# Design review of a nanobody against a Streptomyces DUF3846 protein

The target was a DUF3846 domain-containing protein from Streptomyces.

Target sequence: MPATNLALVIRPDASFDVIDWPEEMRSTLYTLYTALRCDHVDVVDVSPELSMWLDGSGITIGVPIDVPATKLYAVANGRAHQFYYGTVVITGGVDRHGDTIGLTREQCEMVLGMIGIEIPEIPHQHTK

Starting nanobody, numbered sequentially rather than by an antibody scheme: EVQLVESGGGLVQAGGSLRLSCVASGITIDKNALAWYRQPPGNERDWVATIYRTMTFYADSVKGRFTVSRDNAKNTLYLQMNSLEPEDTATYYCWDFNDEIWGQGTLVTVSS

Predicted complex (target, then binder):
């Protein structure tokens, strides 16, 4: 059984890091705060199997669009309803206890493959 | 030269099933992110499902009823549609995110 002990940090400049996702629930928030350099997080459900975590402050002025993160959402949902800004962390979904799980190595590779896909338009304001 | 060609559309009664195919030519799709979209009459094109390698994603409206898959040896994307409803009536298109190409569509009509 592949371990779900990883997460992906994805940045607006398309750089990334694979980080350890801790087994202890208390440590997961600290991991997110450290990776995102924030003290409050929001979560976006990309799918039942993928969650995207981001700075919960809501401040986007002077913060670059995370094109890779927005692409991930658009591929997984057919379009993006909004842009995502700044650094994000990708994790797995939730287990039967409601705890956030990490990614397997294979899932990391698939997510990285997905964000490398050119998408002609990210449908942020697709209204027609 | 480079084409996606959908087939398998037709008239089906509500509650029925249908399998759509999308055959690619001029490109190899085995590493690509592929999707099905549909355009109901008089409406915008809506996302249905995406497949990338072993990951699949579904619109809420089709989850549990539709299954996207592919056969890399046949260079073909599939959509298995079960428990069809009249609201599933649409022209169905395949899309290749990597090559940014659409198919020409196949019409599915679900009668009540």
């Amino acid at each position: 059984m592949p371990a779900t002990n990883l997460a992906l940090v994805i940045r607006p400049d398309a750089s990334f890091d694979v980080i350890d996702w801790p087994e202890e629930m208390r440590s997961t928030l600290y991991t997110l705060y450290t990776a995102l350099r924030c003290d409050h997080v929001d979560v976006v459900d990309v799918s039942p199997e993928l969650s995207m975590w981001l700075d919960g402050s809501g401040i986007t002025i002077g913060v670059p669009i995370d094109v890779p993160a927005t692409k991930l959402y658009a591929v997984a949902n057919g379009r993006a309803h909004q842009f995502y800004y700044g650094t994000v962390v990708i994790t797995g979904g939730v287990d039967r206890h409601g705890d956030t799980i990490g990614l397997t190595r294979e899932q990391c590779e698939m997510v990285l493959g997905m964000i490398g896909i050119e998408i002609p338009e990210i449908p942020h304001q697709h209204t027609k | 030269e480079v084409q996606l060609v959908e087939s398998g559309g037709g008239l089906v009664q509500a509650g029925g099933s249908l399998r759509l195919s999308c055959v690619a030519s001029g490109i190899t799709i085995d590493k690509n992110a592929l999707a099905w979209y549909r355009q109901p009459p008089g409406n915008e094109r809506d996302w249905v499902a995406t497949i990338y390698r072993t990951m699949t994603f579904y619109a809420d409206s089709v989850k549990g009823r539709f299954t996207v898959s592919r056969d890399n040896a046949k260079n073909t994307l599939y959509l298995q549609m079960n428990s069809l409803e009249p609201e599933d009536t649409a022209t169905y298109y395949c899309w290749d995110f990597n090559d940014e190409i659409w198919g020409q569509g196949t019409l599915v009509t679900v009668s009540s």

Every structure here, and every gain, loss or tie in binding, was computed rather than measured.

## The CDR2 and CDR3 contacts

Where the binder took M to V at position 55 and F to N at position 97, its predicted affinity fell far below that of the starting design, which remained the template (the best design so far). M55 had rested against target L50, Q107 and M110, whereas the shorter valine reached only M110. N97 lost the contact that F97 had made with target V75, and the binder shifted. Reduced hydrophobic contact was a plausible cause, though the two mutations were not tested separately.

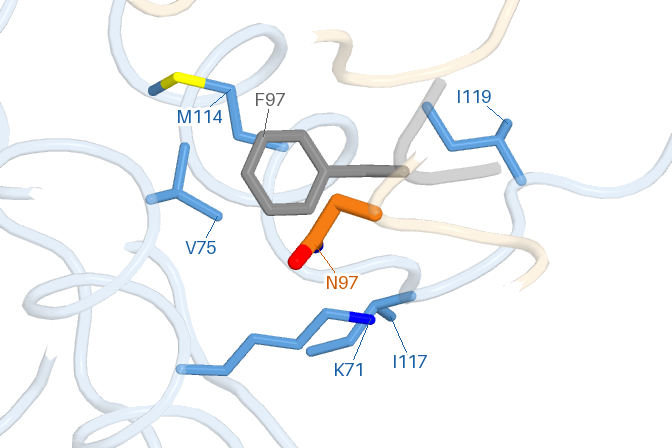
F to N at binder position 97, with the old side chain gray, the new one orange, and target K71, V75, M114, I117 and I119 blue. These views use one predicted model apiece and draw its polar contacts as dashes; the text goes by what most predictions agree on, which may be fewer bonds.

After T to N at position 50 and N to Y at position 98, the binder was predicted to hold the target far more loosely than the template did. T50 had both touched target V75 and hydrogen-bonded to its backbone, while N98 had no stable partner. The mutant could not be placed reliably on the target, so disruption at position 50 was only a suspicion.

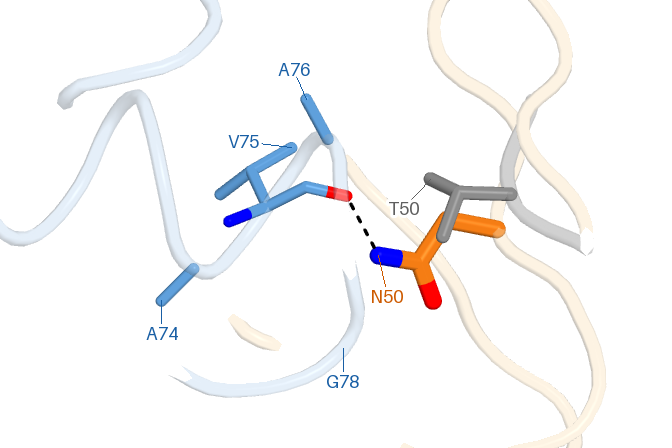
T to N at binder position 50, beside target A74, V75, A76 and G78.

The mutant with N to H at position 98 was expected to bind about as well as the template and was not kept. Unlike the asparagine, H98 hydrogen-bonded to the backbone of target G113 and M114. The binder also moved, so that its M55 traded target Q107 for M114 and its F97 reached target A74. The new hydrogen bonds evidently brought no net benefit in this rearranged interface.

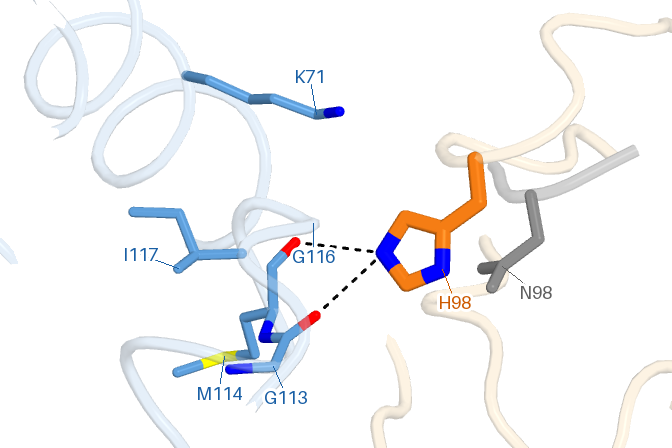
N to H at binder position 98, near target K71, G113, M114, G116 and I117.

Between the template and the mutant with F to M at position 97, the better predicted binder was the template. Both side chains lay against target V75, so the contacts alone did not explain the loss. A flat, rigid ring may have covered the valine better than a flexible chain.

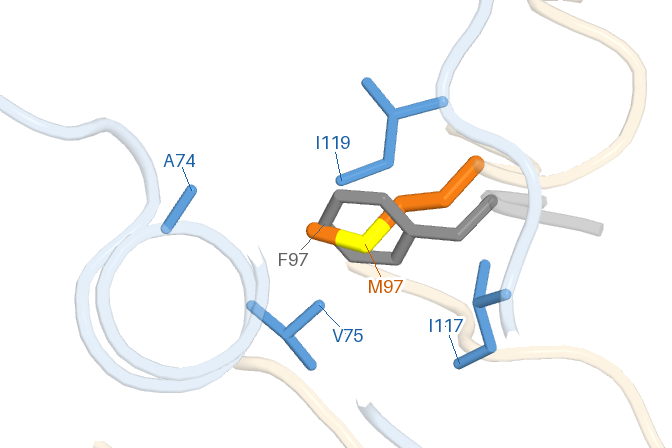
F to M at binder position 97, with target A74, V75, I117 and I119.

With Y to P at position 52 and T to H at position 54, the binder was predicted to bind far worse than the template. Y52 had covered target M110, G113 and M114, while T54 only grazed target E106 and M110. No dependable model of the complex emerged. Proline removed the ring and could have distorted CDR2, but the histidine may also have contributed.

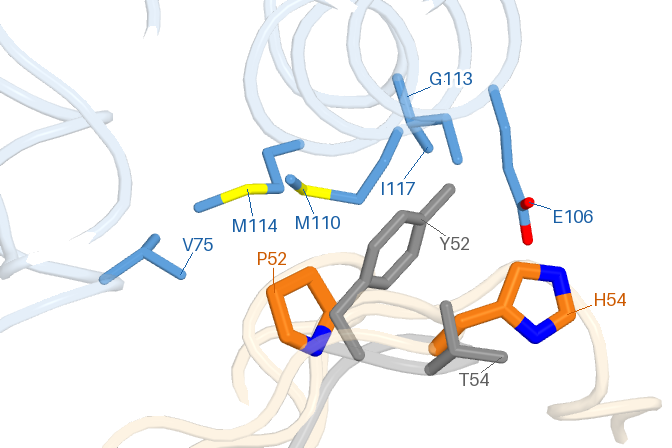
Y to P at binder position 52 and T to H at position 54, near target E106, M110, G113 and M114.

The complex formed with F to W at position 97 was computed to be tighter than the template's, and this mutant became the template. W97 kept the contact with target V75 and added the neighboring A74. Its larger ring system probably buried more of this nonpolar patch of helix.

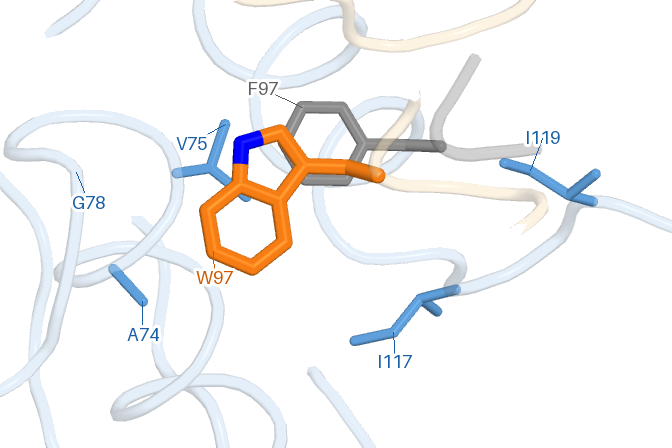
F to W at binder position 97, with target A74, V75, G78, I117 and I119.

Where I to L at position 29 was combined with W to Y at position 97, predicted affinity dropped steeply from the template's. Neither residue at position 29 engaged the target steadily. Y97 left target A74 and V75 for I117, I119 and P120, and the binder shifted, bringing its Y37, W95 and W102 against target P120. Binder Y37 and T50 lost their hydrogen bonds to the backbone of target G78 and V75, respectively, and the new contacts apparently did not compensate.

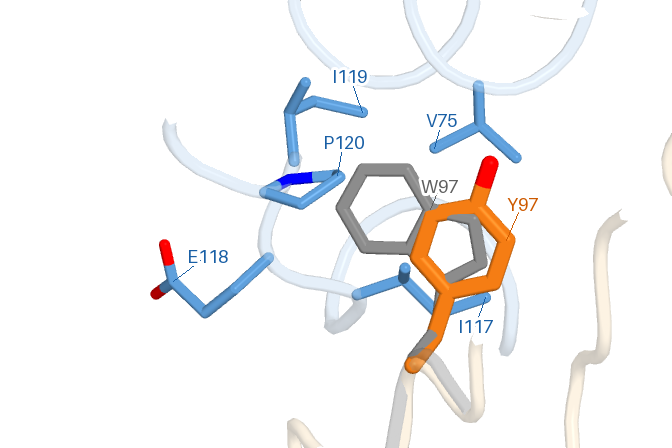
W to Y at binder position 97, with the old binder laid onto the new pose, beside target V75, I117, E118, I119 and P120.

## CDR2 and the helix around target M110

After M to W at position 55, the modelled binder held the target more tightly than the template did, and the mutation was carried forward alongside W97. In the template, M55 reached only target Q107 and M110. W55 kept both and added target L50, V111 and M114, suggesting that the broad indole filled a hydrophobic surface that methionine had only partly covered.

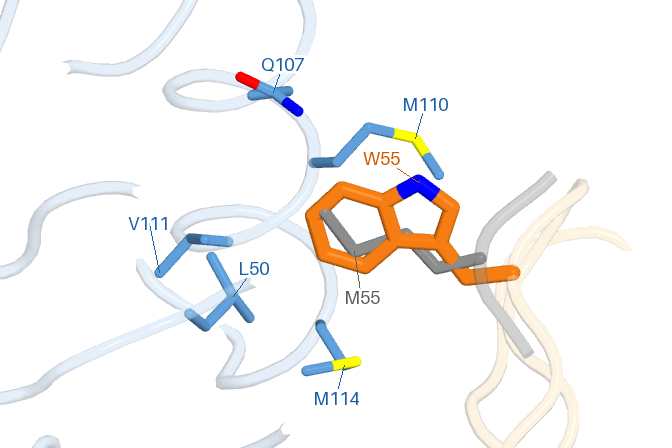
M to W at binder position 55, among target L50, Q107, M110, V111 and M114.

The mutant with Y to L at position 52 was expected to bind far less avidly than the template. Leucine kept target M110 but lost G113 and M114, and binder F57 also lost touch with target M114. Glycine leaves a flat spot on a helix, which probably suited an aromatic ring better than a shorter, branched side chain.

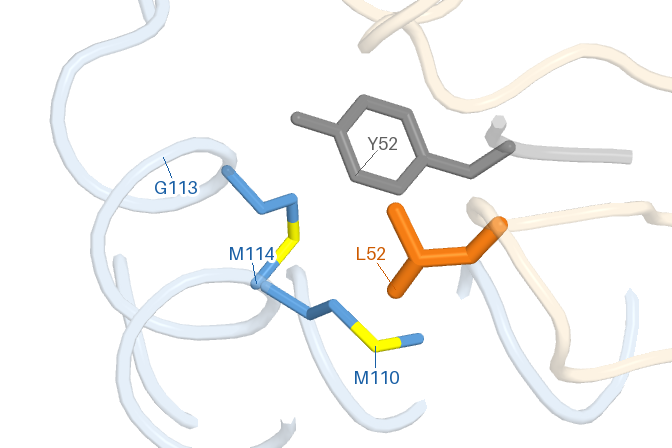
Y to L at binder position 52, facing target M110, G113 and M114.

Of the template and the mutant with Y to R at position 52, the template was by far the better predicted binder. The mutant's position on the target was too uncertain for its contacts to be read. A flexible, charged arginine was presumably a poor substitute for a ring lying across target M110, G113 and M114.

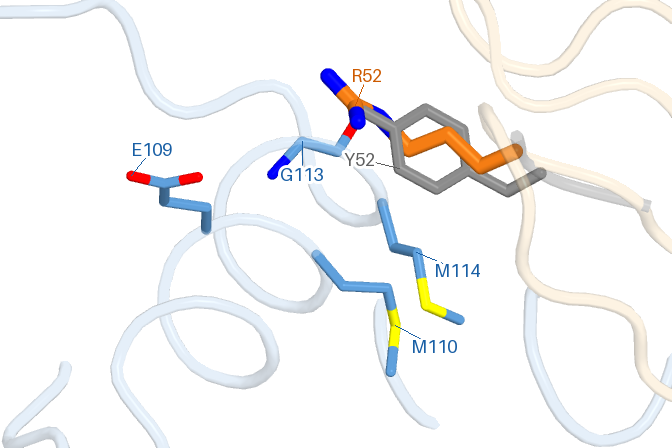
Y to R at binder position 52, with target E109, M110, G113 and M114.

Given T to V at position 54, the binder was predicted to bind worse than the template. Threonine had only brushed target M110, whereas valine settled against it, so the contacts offered no clear reason for the loss. The threonine hydroxyl may have suited the loop or its exposure to water.

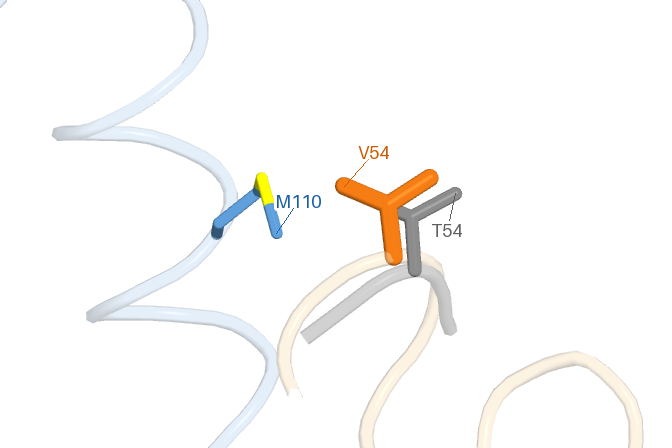
T to V at binder position 54, next to target M110.

## The surface around target V75 and M114

The complex bearing T to D at position 28 and A to T at position 33 was computed to be tighter than the template's, and both CDR1 mutations were kept. Position 28 made no lasting contact before or after. A33 had only skimmed target V75 and M114, while T33 pressed against that valine and hydrogen-bonded to the methionine's backbone. This made T33 the likelier contributor, although neither mutation was tested alone.

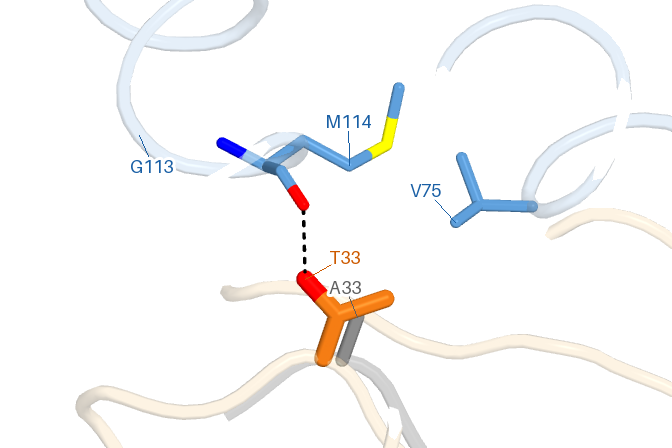
A to T at binder position 33, with target V75, G113 and M114.

Where T to L at position 33 came with T to R at position 50, predicted affinity sank far below the template's. Each threonine had touched target V75 and formed a hydrogen bond to the target backbone. The mutant gave no trustworthy binding geometry, but two bulkier residues could well have crowded the site and broken those bonds.

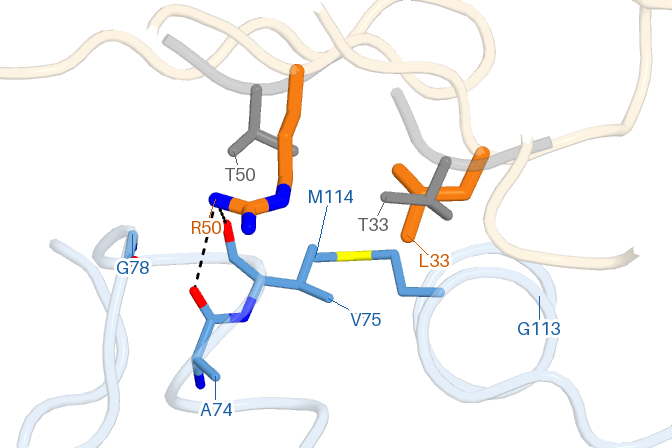
T to L at binder position 33 and T to R at position 50, near target A74, V75, G78, G113 and M114.

After T to A at position 33 and W to M at position 55, the binder was expected to hold the target more loosely than the template did. Both mutations restored starting residues. A33 lost the hydrogen bond to target M114 and most of the contact with target V75. M55 gave up target L50 and V111, although binder F57 picked up L50. The result agreed with the earlier gains without separating the two positions.

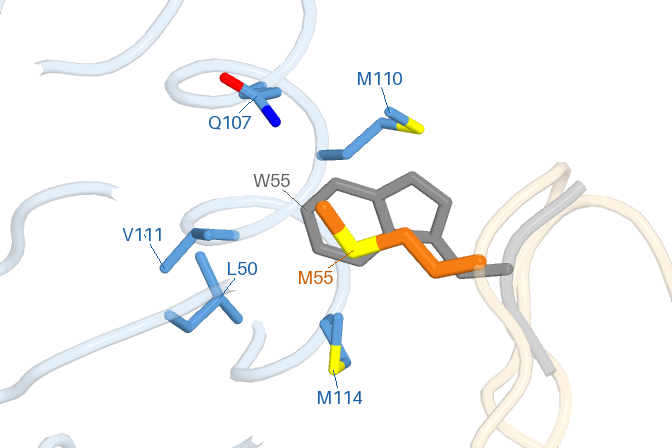
W to M at binder position 55, among target L50, Q107, M110, V111 and M114.

The mutant with T to M at position 50 was predicted to bind far less avidly than the template. Methionine still touched target V75 and even reached M114, but the hydrogen bond to the V75 backbone was gone. This single mutation suggested that threonine's hydroxyl, its compact shape or both mattered more than extra nonpolar contact, consistent with the double mutants carrying N50 or R50.

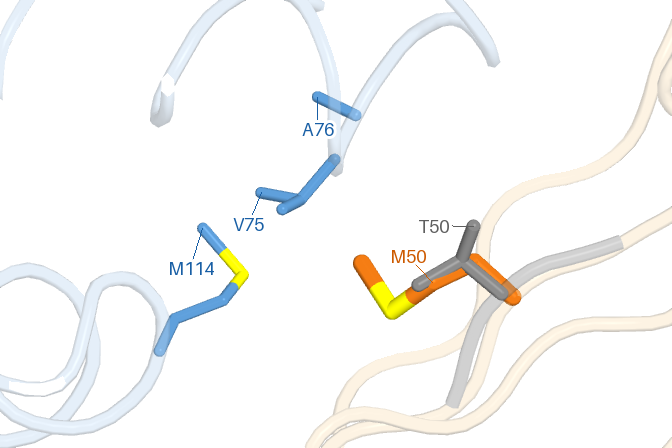
T to M at binder position 50, beside target V75, A76 and M114.

Between the template and the mutant with Y to F at position 52, neither was the better predicted binder, and Y52 stayed. Phenylalanine covered target M110, G113 and M114 just as tyrosine had. Set beside the losses with leucine and arginine, this implied that the ring mattered and the hydroxyl was dispensable.

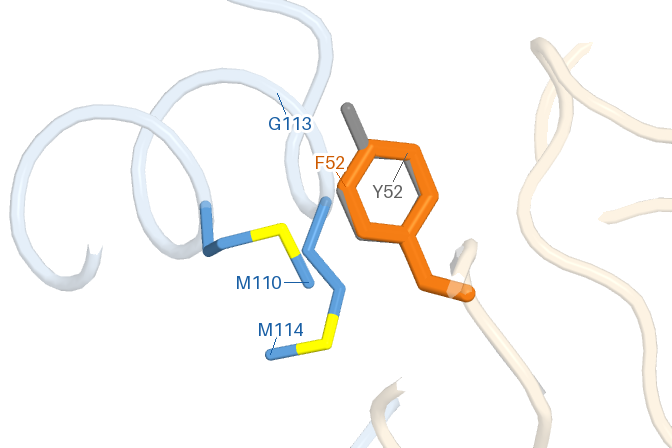
Y to F at binder position 52, facing target M110, G113 and M114.

With W to M at position 55 and W to K at position 97, the binder was expected to bind far worse than the template. W55 had spanned target L50 and the helix face from Q107 to M114, and in this template W97 lay against target K71, A74 and V75. The mutant complex could not be modelled with confidence. Losing both indoles probably cost much buried surface, and K97 may also have been repelled by target K71.

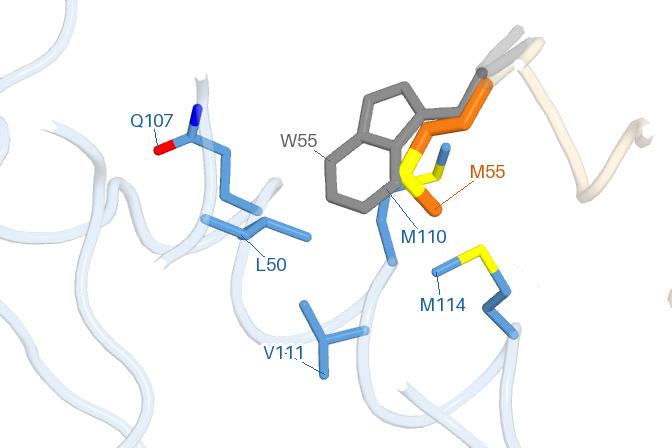
W to M at binder position 55, with the mutant laid onto the earlier design's pose, beside target L50, Q107, M110, V111 and M114.

## The whole interface

The best design carried T to D at position 28, A to T at position 33, M to W at position 55 and F to W at position 97. It was predicted to bind far better than the starting nanobody, and its interface was modelled with confidence.

Final sequence: EVQLVESGGGLVQAGGSLRLSCVASGIDIDKNTLAWYRQPPGNERDWVATIYRTWTFYADSVKGRFTVSRDNAKNTLYLQMNSLEPEDTATYYCWDWNDEIWGQGTLVTVSS

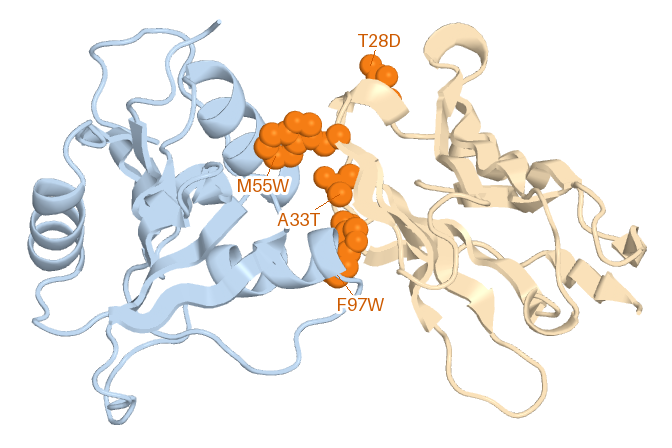
The final complex, with the target pale blue, the binder pale orange and the side chains that differ from the start as orange spheres.

The predictions favored broad aromatic side chains over the target's two largely nonpolar helical patches. Tryptophan was the best residue tried at binder position 55, against target L50, Q107, M110, V111 and M114, and at position 97, against target K71, A74 and V75. Position 52 accepted either tyrosine or phenylalanine over target M110, G113 and M114.

They also favored small residues able to hydrogen-bond to the target backbone: threonine at position 50 for target V75 and, less certainly, at position 33 for target M114. Binder Y37 hydrogen-bonded to target G78, and binder W47, R53 and F57 completed the interface, but none of these four was mutated, so their preferences remained unknown.

The changes to avoid, by these predictions, were larger residues at position 50, loss of the ring at 52, valine at 54 and smaller replacements for either tryptophan. Added contact alone was a poor guide, since the predicted gains came where the binder extended its coverage while keeping its existing hydrogen bonds to the target backbone.